Biochemist: The site on this DUF6301 family protein from Corynebacterium mixes arginines and glutamates with exposed hydrophobic side chains. How does a nanobody cover the greasy patches without leaving buried charges unpartnered?

The target sequence: MTTLNTVAKEQLCPLVTLLRDAPKPIPFEEFPALYEQLNWEKNRRRGGFTNYDINLPLAAVNEMRGELSRFNARVSDTIKERGAATQAAVRAAFPEVKQSITECIGFAPTGTPLYEEGADWDLDDGSVIRLAVGENVLEFMFMSKMIADLERYERRTGDRPRPSDGRE

The starting nanobody: QVQLQESGGGLVQAGGSLRLSCAASGSIFSINAMGWYRQAPGKEREFVAGITWDGGTNYADSVKGRFTISRDNDTVYLQMNSLKPEDTAVYYCAASFYSEYWDEDYVDYWGQGTQVTVSS

Predicted complex (target, then binder):
Amino acid sequence: MTTLNTVAKEQLCPLVTLLRDAPKPIPFEEFPALYEQLNWEKNRRRGGFTNYDINLPLAAVNEMRGELSRFNARVSDTIKERGAATQAAVRAAFPEVKQSITECIGFAPTGTPLYEEGADWDLDDGSVIRLAVGENVLEFMFMSKMIADLERYERRTGDRPRPSDGRE
Amino acid sequence: QVQLQESGGGLVQAGGSLRLSCAASGSIFSINAMGWYRQAPGKEREFVAGITWDGGTNYADSVKGRFTISRDNDTVYLQMNSLKPEDTAVYYCAASFYSEYWDEDYVDYWGQGTQVTVSS
Repeated sequence: MTTLNTVAKEQLCPLVTLLRDAPKPIPFEEFPALYEQLNWEKNRRRGGFTNYDINLPLAAVNEMRGELSRFNARVSDTIKERGAATQAAVRAAFPEVKQSITECIGFAPTGTPLYEEGADWDLDDGSVIRLAVGENVLEFMFMSKMIADLERYERRTGDRPRPSDGRE
Repeated sequence: QVQLQESGGGLVQAGGSLRLSCAASGSIFSINAMGWYRQAPGKEREFVAGITWDGGTNYADSVKGRFTISRDNDTVYLQMNSLKPEDTAVYYCAASFYSEYWDEDYVDYWGQGTQVTVSS
């Protein structure tokens, strides 16, 4: 059985603690400084490459109303083939990385994602750290309070929020 | 998890038009980019067009000026004009957390595909 390569706890903890401890809201324009602190390489757009020892070390960010709304990275090798065997390999790698993040952040997961298999750690400031079982890779995600609240609203109501939907 | 549902494929005469749609559902707020790839029989899948959440667009050279990508919230459209037999392929909707490269290795989610056939 081939074990999927994952990012080690020692590389995950700087990321987790940086995002946990950053004053919120994080201004979007600060993401290059966060990449610099992590020794990650920024590209010309919204993202870059991590220094992680994995085959496709992708990183990305999103902006909403001037805030850093998402801060994402791949935390395992990416398997080229998709399907049931790949999904099983990714799912098998999930518990180790979940344990590493739990140890870095200092508390057990507080919930699970609405639309995907994974684990959520709700931070005291209302933001969320997430580890998601992707189709062919493990995904680390930071979600600002603003984004996390949209999902919390949808979970509570069953209605997806739509910023432009109220025009009449 | 994001689910992608394509529609709008079919048979059309050369010089004609089709409009493909791709509706995204699920974790759509985590999507940084959506786009279209295509695969003709016996060929590798190739990038066609992409759009980022902030509205930036990119096109393969072979479709520039003929195809237009656009979005309306969680639905992405591909308007295909001046269709040629060479455009015959299965068209796949794609979504990614990563927007800076239109390499299929960066795609996080694929649709099941819709057939476009352009006859002479």

Structural biologist: The structures and binding outcomes I describe are all computed predictions, not measurements. Numbering runs sequentially along each chain, with no antibody scheme. Initially, the binder's CDR1 lies against target R70, Y115, L150 and R160, while CDR3 covers strands bearing target L58, R74 and E139.

Biochemist: In CDR3, binder F97 rests against target E139 and M141. Is F97H an improvement over the starting design?

Structural biologist: No, it's predicted to be on par. Histidine touches the same two residues, so either flat ring apparently serves. The starting sequence remains our working design.

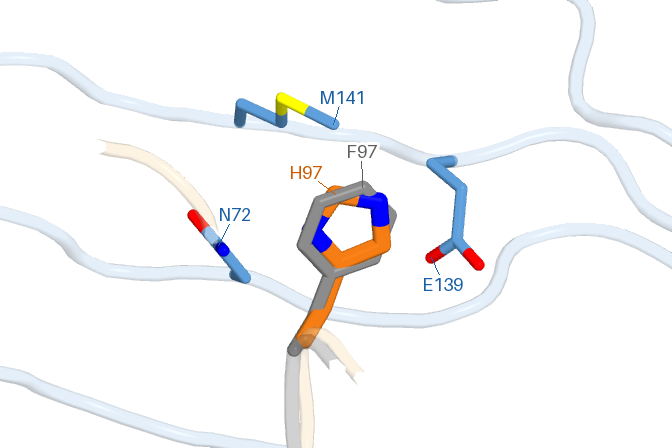
F97H near target N72, E139 and M141, with the old side chain gray, the new one orange and target residues blue. Each close-up shows one of several predicted models, with close polar atoms joined by dashes; the discussion ignores those that don't recur across predictions.

Biochemist: Binder G26, in CDR1, only grazes target Y115 and R160. What happens to binding with G26A?

Structural biologist: Predicted binding increases. Alanine settles against target Y115, and binder V2 gains a backbone hydrogen bond to that tyrosine, though binder Q1 lets go of target E116. The methyl probably adds packing while restraining a flexible backbone. G26A joins the working design.

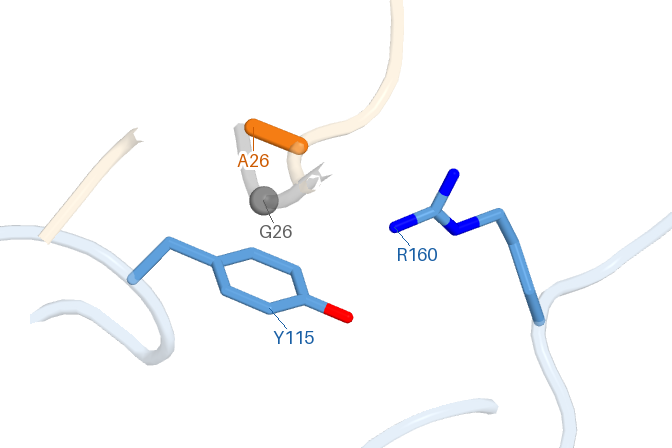
G26A with target Y115 and R160.

Biochemist: Nearby, binder I28 now has no lasting contact with the target. What consequence does I28D have?

Structural biologist: Binding is predicted to weaken. Aspartate finds no steady partner either, so the contacts don't explain the loss. We keep isoleucine.

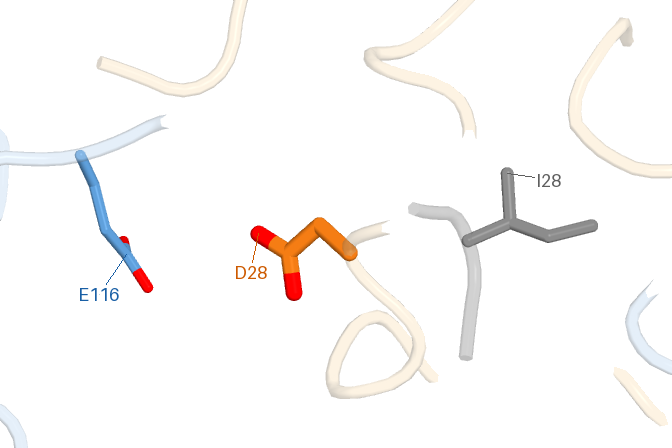
I28D near target E116, with the old binder laid onto the new pose.

Biochemist: In CDR3, binder D105 forms a salt bridge with target K80 and a backbone hydrogen bond to target R74. Is D105Y an upgrade?

Structural biologist: No, it's a sideways move in the predictions. Tyrosine keeps the backbone bond, lies against target L56, T78 and K80, and hydrogen-bonds to target N55. But the salt bridge goes, and the pose shifts, breaking the binder's N-terminal backbone bonds to target Y115. Gains and losses seem to cancel, so D105 stays.

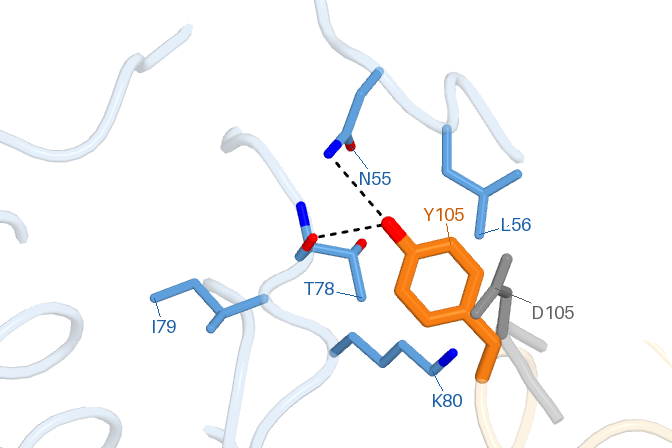
D105Y with target N55, L56, T78 and K80.

Biochemist: Binder Y106 covers target L56 and L58, and its backbone bonds to target R74. What's the verdict on Y106P?

Structural biologist: Unfavourable, with weaker predicted binding. Proline touches target L58 and R74 but loses L56 and the hydrogen bond. Removing the broad ring from the leucines probably hurts, and proline's constrained backbone may add to the cost. Tyrosine stays.

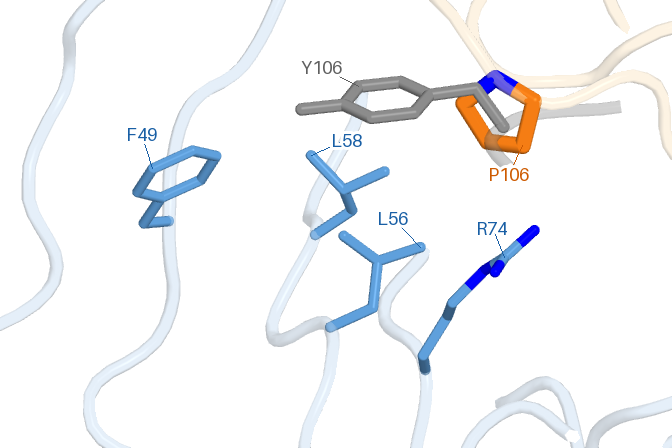
Y106P with target F49, L56, L58 and R74.

Biochemist: Also in CDR3, binder Y98 nestles among target L58, A59, A60, R74 and E139, hydrogen-bonding to E139 and the R74 backbone. Binder Y109 touches target E135. Do Y98K and Y109N together disrupt association?

Structural biologist: Yes, predicted association is severely disrupted. No reliable bound arrangement emerges, so I can't describe new contacts. I suspect the loss of the well-connected Y98 ring, but the two changes can't be separated. Neither is kept.

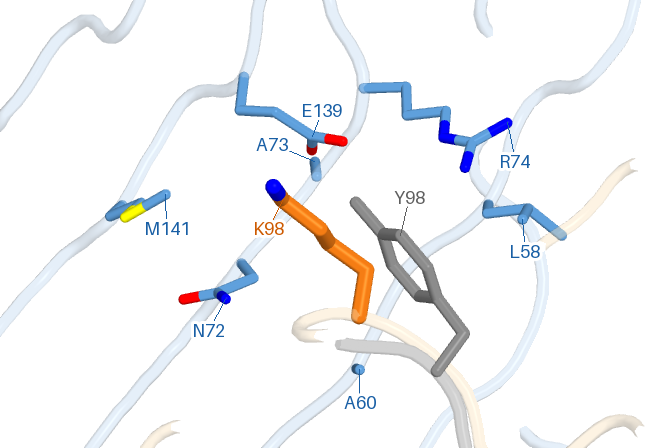
Y98K near target L58, A60, R74 and E139, with the variant laid onto the earlier design's pose.

Biochemist: In CDR1, binder S30 touches target R70, while binder N32 hydrogen-bonds to target N62 and the V61 backbone. Is S30Q with N32D an improvement?

Structural biologist: Yes, a predicted improvement. Glutamine makes backbone hydrogen bonds to target N62 and R70, bonds to target S69 and reaches target I147. The new aspartate forms a salt bridge with target R46, as does binder D54. Both longer reach and charge pairing could help, so neither change gets sole credit. Both enter the working design.

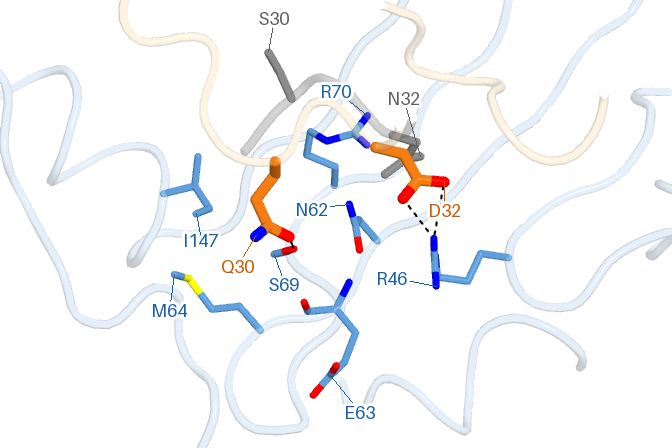
S30Q and N32D with target R46, N62, S69, R70 and I147.

Biochemist: Binder E100, in CDR3, lies along target R44 and R45, pairing with the charge of R45 and bonding to the backbone of target R45 and R46. What happens with E100Q?

Structural biologist: Computed binding stays put. Glutamine instead touches target N43 and bonds to the backbone of target G48 and A59, while binder S99 picks up target R45. These hydrogen bonds may offset the lost charge pairing. We retain E100.

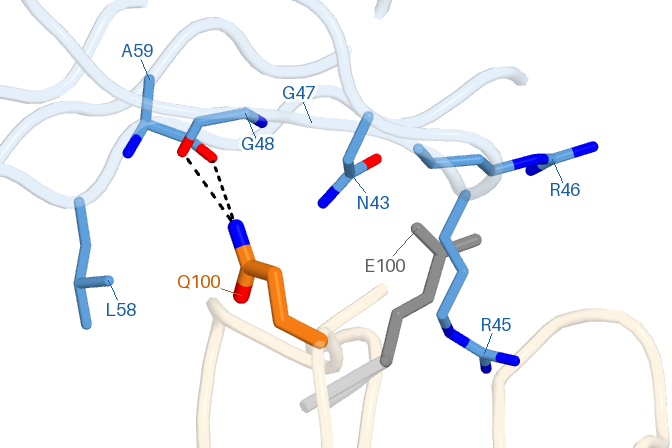
E100Q with target N43, R45, R46, G48 and A59.

Biochemist: In CDR2, binder D54 has salt bridges to target R45 and R46. What consequence does D54N have?

Structural biologist: Essentially none for predicted binding. Asparagine only brushes target R46, and both bridges disappear. Perhaps they are worth little more than the hydration the charges give up to form them. The working design keeps D54.

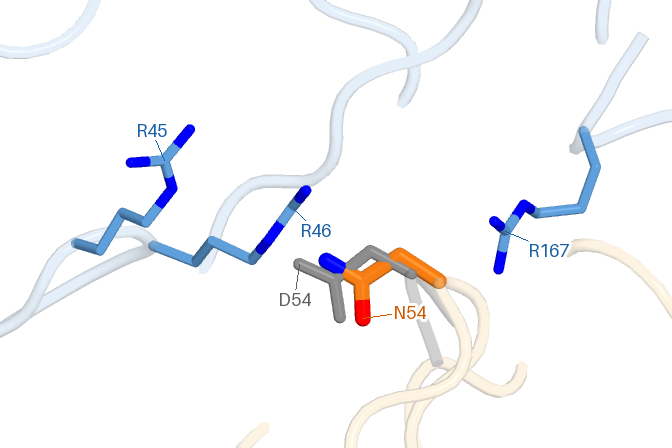
D54N with target R45, R46 and R167.

Biochemist: Binder F29, in CDR1, sits against target I147, L150 and P163. Is F29Y an upgrade?

Structural biologist: No, modelled binding is about level. Tyrosine contacts target L150, E151 and P161, with hydrogen bonds to target E154 and the L150 backbone. Those bonds may just repay the cost of taking a hydroxyl out of water. Phenylalanine stays.

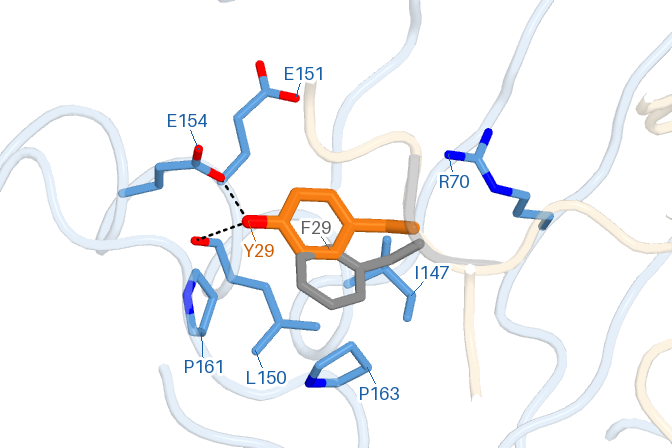
F29Y with target I147, L150, E151, E154, P161 and P163.

Biochemist: Binder Y101, in CDR3, leans on target R44 and F49. What's the verdict on Y101K?

Structural biologist: Neutral, with predicted binding unchanged. Lysine makes no persistent contact, which suggests the ring's packing here is dispensable. With nothing gained, Y101 remains.

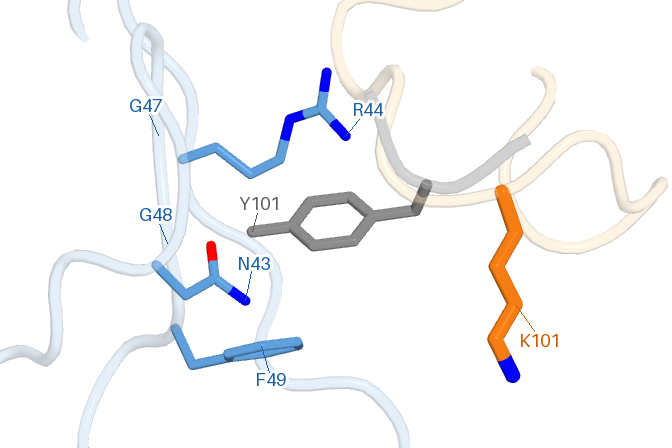
Y101K with target N43, R44 and F49.

Biochemist: Back in CDR1, binder Q30 contacts target N62, S69, R70 and I147. Does Q30Y disrupt association?

Structural biologist: No, association is predicted to strengthen. Tyrosine keeps the backbone bond to target R70 but lies against different neighbours, target Y115, E116 and M141, and hydrogen-bonds to E116. A ring with a polar tip plausibly suits that mix of aromatic, acidic and hydrophobic groups. Q30Y is carried forward.

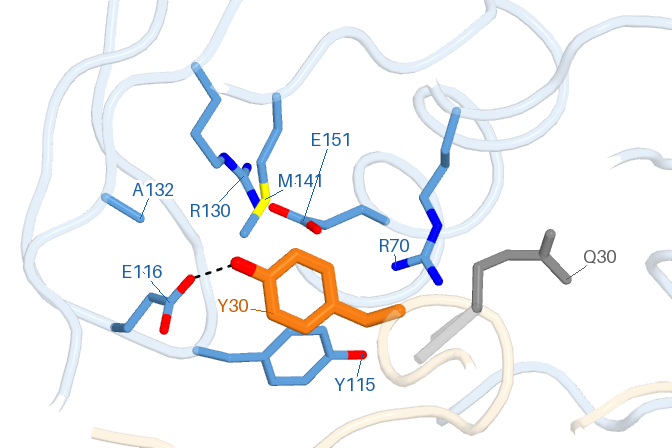
Q30Y with target R70, Y115, E116 and M141, the old binder laid onto the new pose.

Biochemist: Binder Y98 still sits between target L58, R74 and E139, now touching target N72 too, and binder Y106 covers target L56 and L58. Is Y98L with Y106R an improvement?

Structural biologist: No, it's a large predicted step backward. Leucine retains packing with target L58, A59, A60 and R74, but loses N72, E139 and both hydrogen bonds. Arginine holds only target L58 and brings positive charge near target R74. Losing two rings from one patch is the likely cause, though each one's share is unknown. Both tyrosines stay.

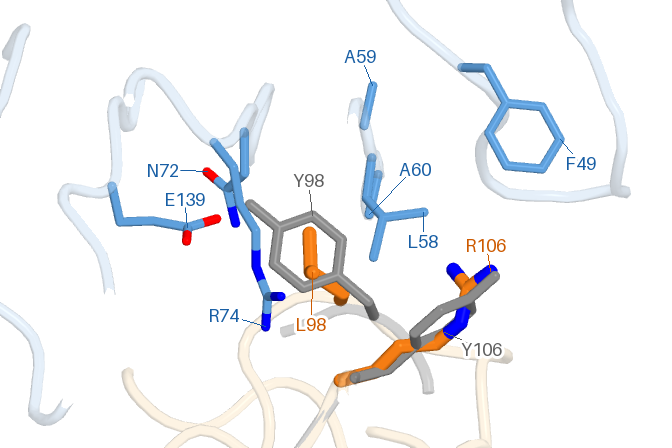
Y98L and Y106R with target L58, A59, A60, N72, R74 and E139.

Biochemist: In CDR2, binder W53 rests on target M64. What happens with W53F?

Structural biologist: Expected binding holds steady. Phenylalanine meets the same methionine, so the smaller ring seems sufficient. The working design retains tryptophan.

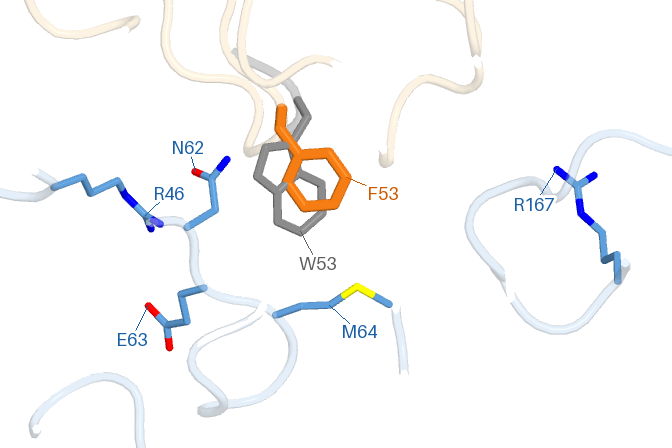
W53F with target R46, N62 and M64.

Biochemist: Return to binder Y106, with its ring on target L56 and L58 and its backbone bonded to target R74. What consequence does Y106L have?

Structural biologist: Modelled binding becomes weaker. Leucine preserves all three contacts, so those alone don't explain it. Elsewhere, binder Y98 loses target N72, and binder Y101 loses its bond to target N43. Since proline also does worse, I infer that the tyrosine side chain itself matters, perhaps by bracing CDR3. We keep it.

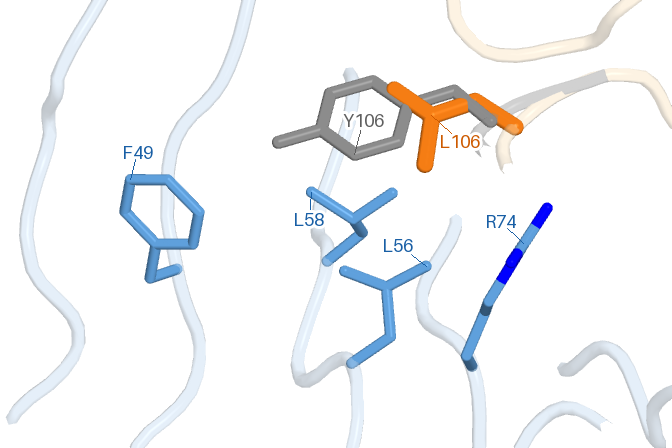
Y106L with target F49, L56, L58 and R74.

Biochemist: Binder S27, in CDR1, touches target R160 and makes a backbone hydrogen bond to target Y115. Is S27R an upgrade?

Structural biologist: No, it's a predicted downgrade. Arginine touches both residues and gains a salt bridge with target E154, but puts its charge close to target R160. Its backbone bond disappears, as does one from binder S25 to target R160. Repulsion and lost bonds probably outweigh the new bridge, so serine stays.

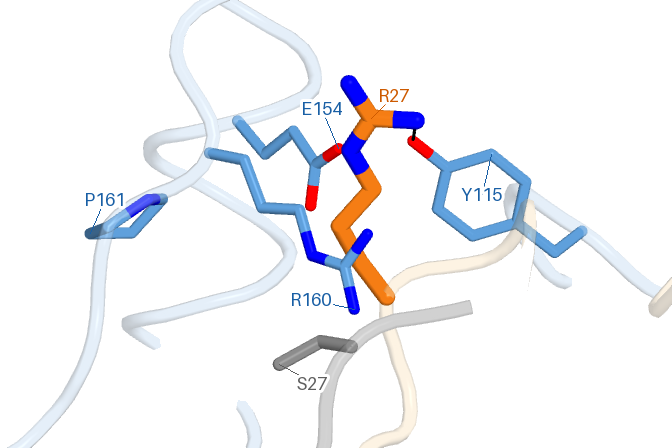
S27R with target Y115, E154, R160 and P161.

Biochemist: Which design comes out best overall?

Structural biologist: The one carrying G26A, S30Y and N32D relative to the start, all in CDR1. Its predicted binding is far better than the starting nanobody's, and its interface is modelled with confidence.

Its sequence: QVQLQESGGGLVQAGGSLRLSCAASASIFYIDAMGWYRQAPGKEREFVAGITWDGGTNYADSVKGRFTISRDNDTVYLQMNSLKPEDTAVYYCAASFYSEYWDEDYVDYWGQGTQVTVSS

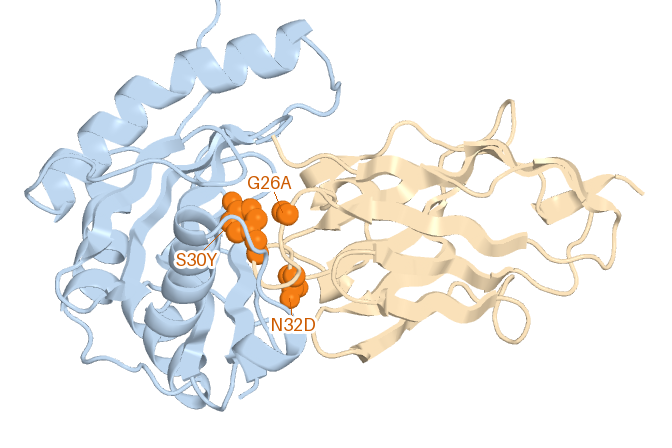
The whole final complex, with the target pale blue, the binder pale orange and the side chains that differ from the start as orange spheres.

Biochemist: So what does this target want from a binder?

Structural biologist: The predictions favor tyrosines at binder 98 and 106, covering the patch around target L58 and R74, with Y98 bonding to target E139. The evidence is direct for 106, whereas 98 is only changed alongside another position. In CDR1, they favor alanine at 26 against target Y115 and tyrosine at 30 against target Y115, E116 and M141. Aspartate at binder 32 comes with a favourable pair of changes, but its own contribution is uncertain, and in the final model it bonds to target N62 rather than R46.

There is latitude elsewhere on the binder: 29, 53 and 97 each accept another ring, 54 and 100 accept neutral amides, 101 accepts lysine and 105 accepts tyrosine. The predictions argue against giving up the rings at 98 and 106, putting aspartate at 28, or placing arginine at 27 beside target R160. Despite all the charge on this surface, they favor well-fitted packing supported by hydrogen bonds more consistently than extra salt bridges.